# Mutations in a minibinder against the CRP-like protein Clp

Target, Clp: MKIDRTVVKALPLFDRMSDEDLDKLLGHAAARRVPQGESVFEQGQPAVSFYLLLHGRLKVTQVTEDGQQIIVRVVHPGDLFGFAKALQRTDYPGTAIAAAESLTLGWPTDLWPSFVEHNPRLAVTAMQTIGQRLEEAHTRIREMSTQEVERRVAHVVLRLARKAGRKEEGGIRIDFPISRQDIAEMTGTTLHTVSRILSAWEGIGLVEGGRQKLLVRNIPGLTELADGLRDQS

Starting binder, 75 residues: SVEEIKRLLEGMVETLSLDERSSMPKKEMKELADKAINQVEKLKKDLEDLFPEVAEMLEQAIQRLSEILEKKLAQ

Computed backbone of the complex, before any changes:
């Protein structure tokens, strides 16, 4: 059913648009009533439309790799959602579900560039969304990268201590000359990364190093790191 | 993933390129893009030891985004 422009003209998204341009834009829109609990779109579906919430409330959810459902966003009246093209995606990254009975206005995804050109505040919204997603990706990669490399280094050091360690006062010494470059080669990483990790461990008392020597001072602590049970911060 | 980061950076480039006119809120767009560049620079440094090919791709994307900012959104 058509939506009269007076319904949407007060929204900041359209407040600078001429009546003629708004009528053209609304002519391409499809209105949809969404009962509570129904989805507007589901994660993984082809992103053929983007939407404006006119009334009600939606939640956007994702199922993570380990099968947990999380709520990543709540959509409020006046908000755009489902604009996957701004993220260079052809599918929806989440599921939009009505938390209350809702009314949406949808447009074909192909109209996104024209929509942004006529609504400059959408460019701001797109940039803000991209920035938030980049921050989330950075955090996740930092956590996975640090844990993965640190675990590999911890496993190598513990293996060396078991196979070639000699007890001495204060810990277990690797009983042959070993350099940080050697450890880097054993773990498939760089000297710079190993040096950063070993220096941090020295700072919290897990190891003691020197030129071509390494002493493990805290076997239980290093074992926790190797098993992924310890935060390195 | 790395592919999602690449898509996100391409999305910024495309978004900045959509409006050739000066109707965009240039100051606000520049602030958001600068913040994103800073995040990507930090991510590049975090990855350059482990994933040097990814770090190089991020550097190229930073350079391209910076060039667009200089050309279209600078004062």
């Amino acid at each position: 059913m058509k939506i009269d422009r007076t319904v949407v003209k007060a929204l900041p998204l359209f407040d600078r648009m001429s009546d003629e341009d708004l009528d053209k834009l609304l002519g391409h829109a499809a209105a949809r009533r969404v009962p509570q609990g129904e989805s507007v779109f589901e994660q993984g579906q082809p992103a053929v439309s983007f939407y404006l919430l006119l009334h009600g409330r939606l939640k956007v959810t994702q199922v993570t790799e380990d099968g947990q459902q999380i709520i990543v966003r709540v959509v409020h009246p006046g908000d755009l959602f489902g604009f996957a093209k701004a993220l260079q995606r052809t599918d929806y990254p989440g599921t939009a579900i009505a938390a209350a009975e809702s009314l949406t206005l949808g447009w074909p995804t192909d109209l996104w560039p024209s929509f942004v050109e006529h609504n400059p505040r959408l460019a701001v919204t797109a940039m803000q969304t991209i920035g938030q997603r980049l921050e989330e990706a950075h955090t996740r990669i930092r956590e996975m990268s640090t844990q993965e490399v640190e675990r590999r280094v911890a496993h190598v050091v513990l293996r060396l201590a078991r196979k070639a360690g000699r007890k001495e006062e204060g810990g277990i010494r690797i009983d042959f000359p070993i350099s940080r470059q050697d450890i880097a080669e054993m773990t498939g990483t760089t000297l710079h990364t190993v040096s950063r990790i070993l220096s941090a461990w020295e700072g919290i008392g897990l190891v003691e190093g020197g030129r071509q020597k390494l002493l493990v001072r805290n076997i239980p602590g290093l074992t926790e790191l190797a098993d992924g049970l310890r935060d390195q911060s | 993933s790395v592919e999602e980061i690449k898509r996100l950076l391409e999305g910024m480039v495309e978004t900045l390129s959509l409006d050739e006119r000066s109707s965009m809120p240039k100051k606000e767009m520049k602030e958001l893009a600068d913040k994103a560049i800073n995040q990507v620079e930090k991510l590049k440094k975090d990855l350059e030891d482990l994933f040097p090919e990814v770090a190089e791709m991020l550097e190229q994307a930073i350079q391209r985004l910076s060039e667009i900012l200089e050309k279209k959104l600078a004062q």

The site on Clp was mainly helical, with a nonpolar stretch formed by M127, I130, L134 and I141. Target H138 and R142 bordered it, as did a loop carrying Q88 and R89. The starting binder met this surface with helices 1 and 2.

All structures and binding outcomes here were computed, not measured. Each candidate was made from, and compared with, the best design so far, called the working design. Mutations always refer to the binder.

## L58Y

In short, L58Y was predicted to bind far better than the start. Leucine 58, in helix 3, had no stable contact with Clp, whereas tyrosine lay against target H138 and hydrogen-bonded to it. The longer, hydroxyl-bearing side chain probably reached a partner that leucine could not. Contacts also shifted elsewhere: binder D19 and M24 met target A123 and P120, while binder P25 and E28 left target V124. This candidate became the working design.

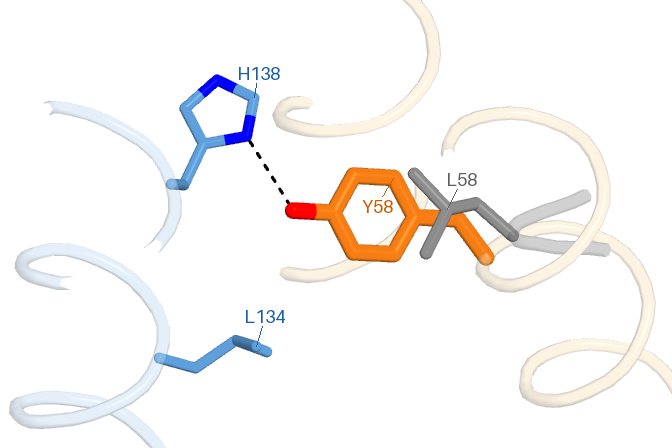
L58Y with target L134 and H138, showing the old side chain in gray, the new one in orange and target residues in blue. Throughout, dashed lines are the polar contacts of just the one model drawn; the discussion ignores those that don't recur across predictions.

## G11S

In the G11S variant, the binder's modelled hold on the target was weaker. Glycine 11, in helix 1, had only grazed target A86, Q88 and I130. Serine hydrogen-bonded to the A86 backbone and rested against I130, but neighbouring binder E10 lost target Q88. Even a small side chain may have disturbed the fit beside this loop, and glycine was retained.

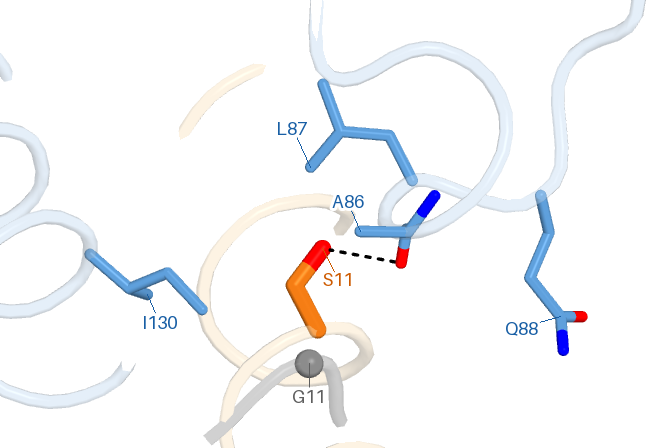
G11S with target A86, L87, Q88 and I130.

## L18R

With L18R, predicted binding came out about equal to that of the working design. Leucine in helix 1 had touched target P113 and V116, and arginine kept only P113. A new salt bridge between binder E4 and target R89 may have offset the lost nonpolar contact. The mutation was not kept.

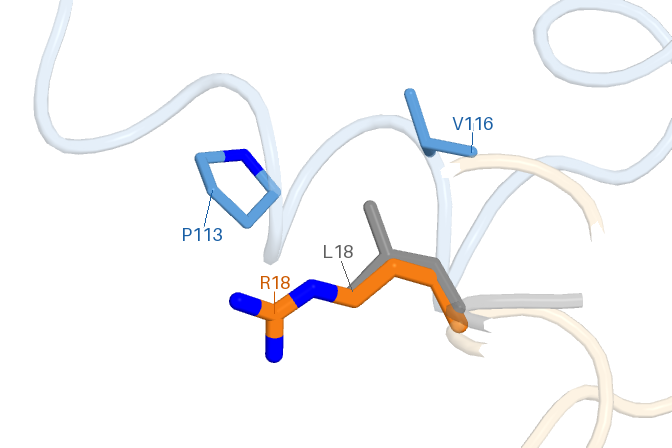
L18R with target P113 and V116.

## I5F+M12I

Against the working design, I5F+M12I was computed to bind far worse. In helix 1, binder I5 had contacted target L134, A137 and I141, and binder M12 had contacted target M127 and I130. The mutant could not be placed reliably on Clp, so its contacts were unknown. A bulky ring at 5 or a branched replacement for flexible methionine could have spoiled the fit, but neither was tested alone. Both were discarded.

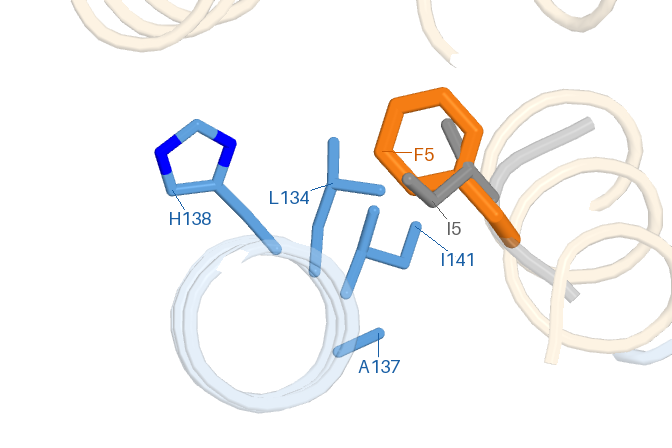
I5F with target L134, A137, H138 and I141.

## G11F+T15L

Mutant G11F+T15L showed diminished predicted binding. In helix 1, phenylalanine 11 pressed against target A86 and I130, which glycine had only skimmed. Leucine 15 kept threonine's contact with target M127 and exchanged A123 for V116 and A126; binder D19 also lost target A123. Together with G11S, this suggested little room at position 11, although T15L may have contributed. Neither mutation was kept.

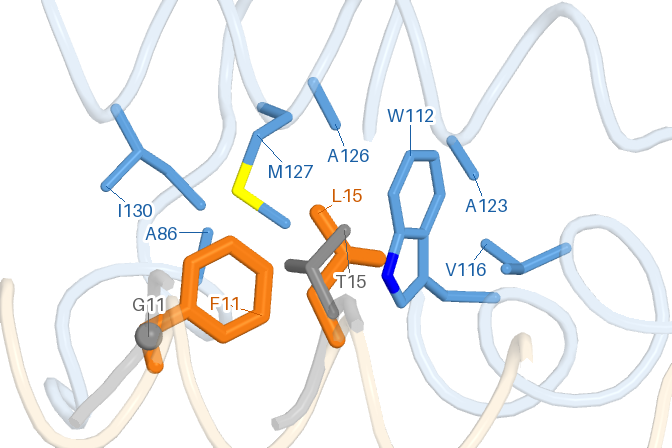
G11F+T15L with target A86, W112, V116, A123, A126, M127 and I130.

## D19A+L43F

Relative to the working design, D19A+L43F improved predicted binding. In helix 2, phenylalanine 43 kept leucine's contacts with target L134 and H138 and added E135. In helix 1, alanine 19 only brushed target A123, where aspartate had rested, and binder S22 gained target P120. Either the broader ring or the removal of a charge beside a nonpolar residue could have helped. Both mutations joined L58Y in the working design.

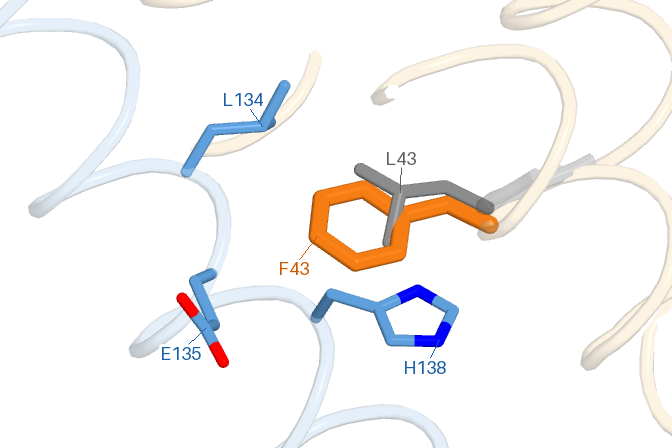
L43F with target L134, E135 and H138.

## D49H

In brief, D49H was predicted to leave binding unchanged. Aspartate in helix 2 had touched target T190; histidine instead met H192 and formed a backbone hydrogen bond with T193. The exchange appeared to be an even one, and it was not carried forward.

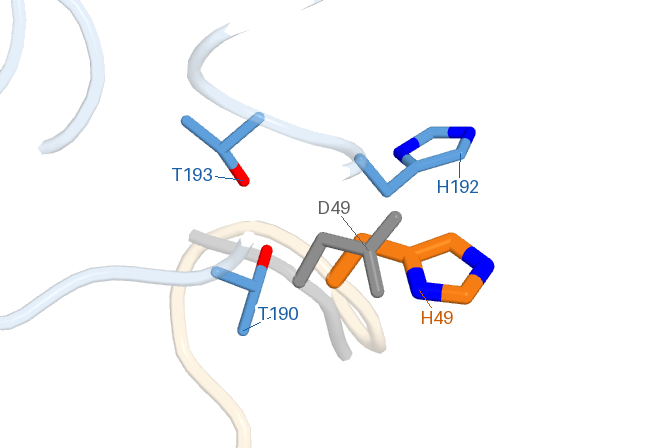
D49H with target T190, H192 and T193.

## R7H+L32K

In the R7H+L32K variant, the computed grip on Clp was about the same. Histidine 7, in helix 1, preserved the contact with target Q88 while removing arginine's positive charge near target R89, though binder E10 lost Q88. Lysine 32, in helix 2, kept leucine's contact with target V124 but lost M127. Reduced repulsion may have balanced poorer packing, or both effects may have been small. The pair was set aside.

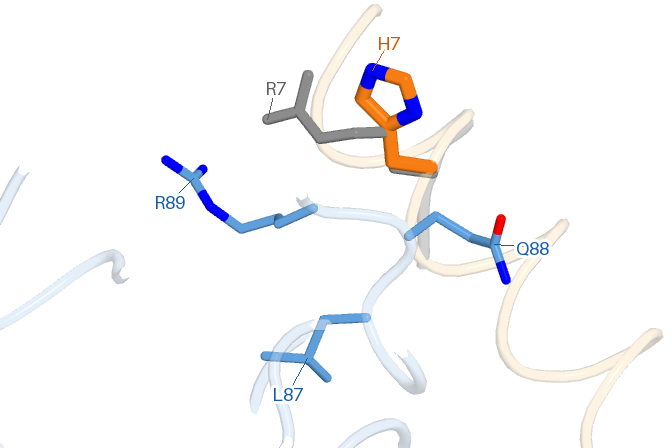
R7H with target L87, Q88 and R89.

## L18F+L47F

With L18F+L47F, modelled binding came out level with the working design. Phenylalanine 18 met the same target residues as leucine: P113, V116 and E117. Phenylalanine 47, in helix 2, added target I141 to H138 and R142, and binder E14 gained a salt bridge to target K85. The contacts did not explain why these additions brought no benefit. Both leucines stayed.

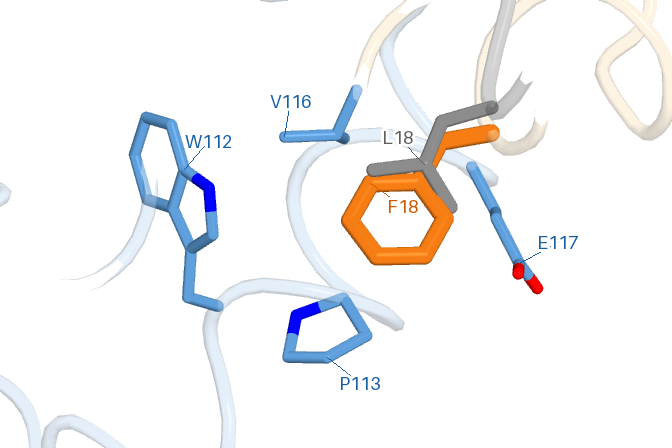
L18F with target W112, P113, V116 and E117.

## L18F+F43D

Compared with the working design, L18F+F43D was equivalent in predicted binding. Position 18 again kept its partners, and the bridge from binder E14 to target K85 reappeared. Aspartate 43 held target H138 but lost L134 and E135. This tolerance cautioned against crediting the earlier gain to F43 alone, although L18F may have compensated here. The working design was unchanged.

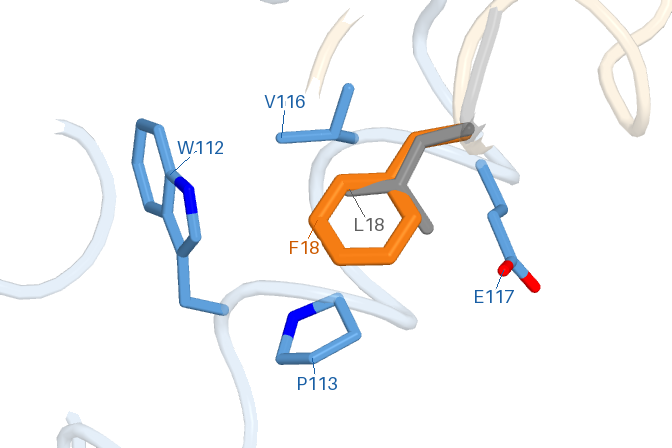
L18F, from the L18F+F43D candidate, with target W112, P113, V116 and E117.

## K44A

Mutant K44A preserved computed binding. Neither lysine nor alanine at this helix 2 position made lasting contact with Clp, consistent with a side chain outside the interface. Lysine was retained.

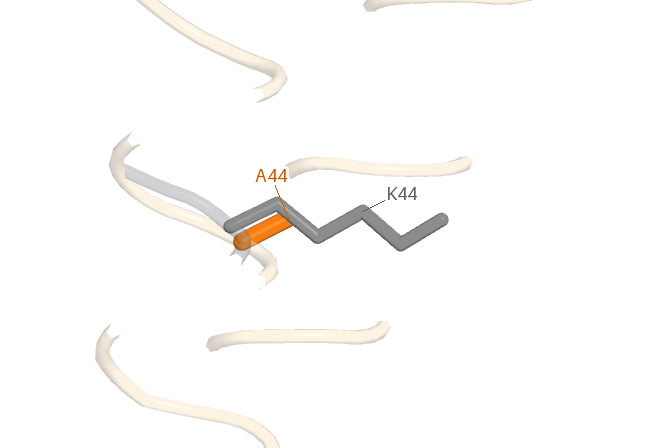
K44A, with no target residue near enough to draw.

## L9F+L50M

L9F+L50M did essentially nothing to predicted binding. Position 9, in helix 1, touched target L134 with either side chain. Methionine 50, in helix 2, settled against target V149, one of several residues that leucine had only grazed. Binder E14 gained the bridge to target K85, but binder E4, L8 and Y58 lost packing against target A137, L87 and H138, respectively. Gains and losses may have cancelled, and neither mutation was kept.

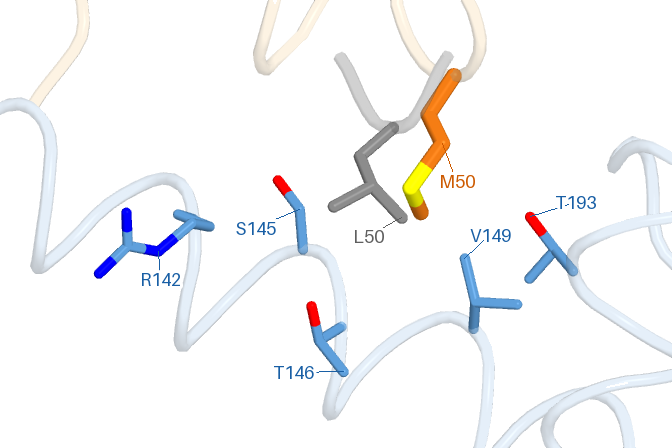
L50M with target R142, S145, T146, V149 and T193.

## E14D

For E14D, the prediction was likely no change in binding. Glutamate in helix 1 had scarcely met target Q88, whereas the shorter aspartate hydrogen-bonded to it; binder L8 meanwhile lost target L87. Such bonds compete with water and may add little. Glutamate stayed.

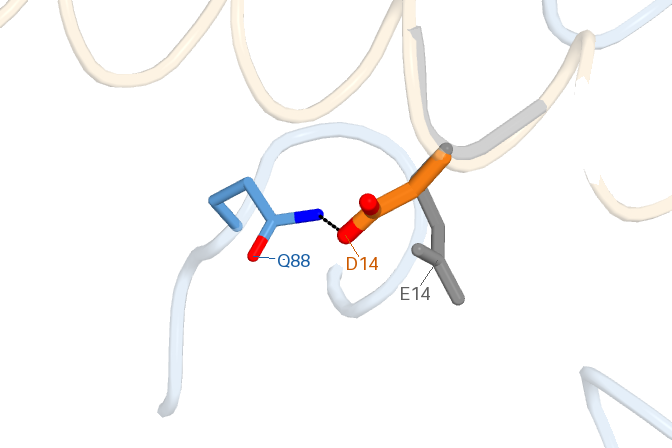
E14D with target Q88.

## Q39H

In the Q39H variant, the expected hold on the target was unchanged. Histidine in helix 2 still lay against target G131 but lacked glutamine's hydrogen bond to its backbone, suggesting that this bond was dispensable. The mutation was not adopted.

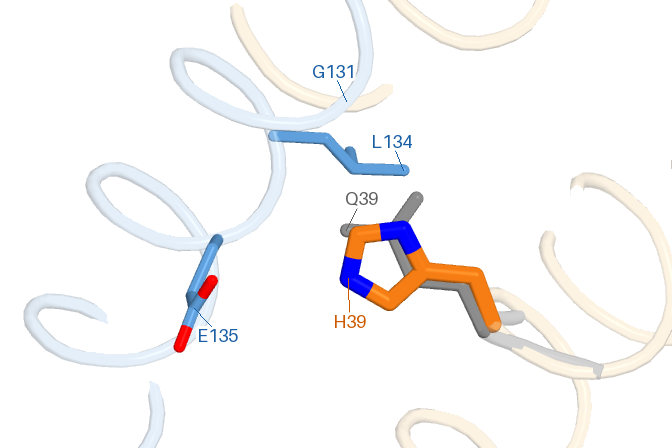
Q39H with target G131, L134 and E135.

## D49Y

With D49Y, computed binding roughly matched that of the working design. Tyrosine traded target T190 for H192, as histidine had, and binder L50 gained target S145 and T146. Position 49 thus seemed tolerant of quite different side chains, and aspartate was retained.

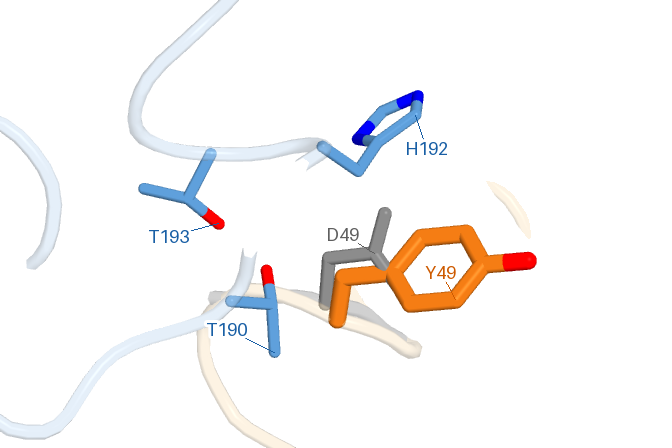
D49Y with target T190, H192 and T193.

## R7V

Against the working design, R7V was predicted to bind worse. Valine removed the like-charge pairing with target R89 but only brushed L87 and Q88. Arginine and histidine had both packed against Q88, so reaching it probably mattered more than relieving repulsion. Valine's low helix propensity may also have contributed. The mutation was discarded.

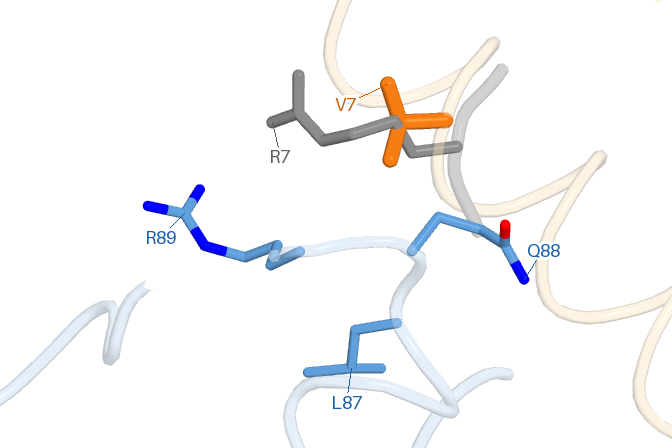
R7V with target L87, Q88 and R89.

## D19A+L43F+L58Y

The best design overall carried D19A+L43F+L58Y. It was predicted to bind far better than the start, and its interface was modelled with confidence.

Final binder: SVEEIKRLLEGMVETLSLAERSSMPKKEMKELADKAINQVEKFKKDLEDLFPEVAEMYEQAIQRLSEILEKKLAQ

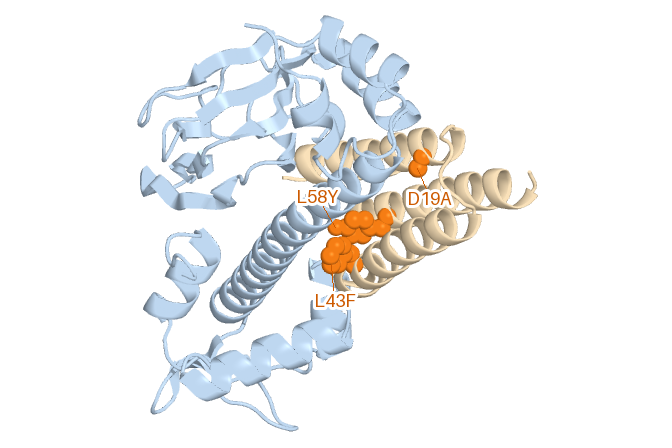
The final complex, with Clp in pale blue, the binder in pale orange and the D19A, L43F and L58Y side chains as orange spheres.

## What Clp wanted from a binder

The predictions favored a nonpolar helix 1 face, with binder I5, L8, L9 and M12 covering the target stretch from M127 to I141. The clearest gain came from tyrosine at binder position 58, which offered target H138 both a ring and a hydrogen bond. Binder F43, D46 and L47 surrounded the same histidine, and acidic D46 also paired with target R142. Alanine 19 and phenylalanine 43 were favored together, with their separate contributions unresolved.

Beside the target's Q88 loop, the predictions favored glycine at binder position 11 and a side chain at 7 long enough to reach Q88. They disfavored G11S, G11F+T15L, R7V and, most strongly, I5F+M12I. Extra contacts at binder positions 14, 47, 49 and 50 brought no predicted advantage in the candidates tried.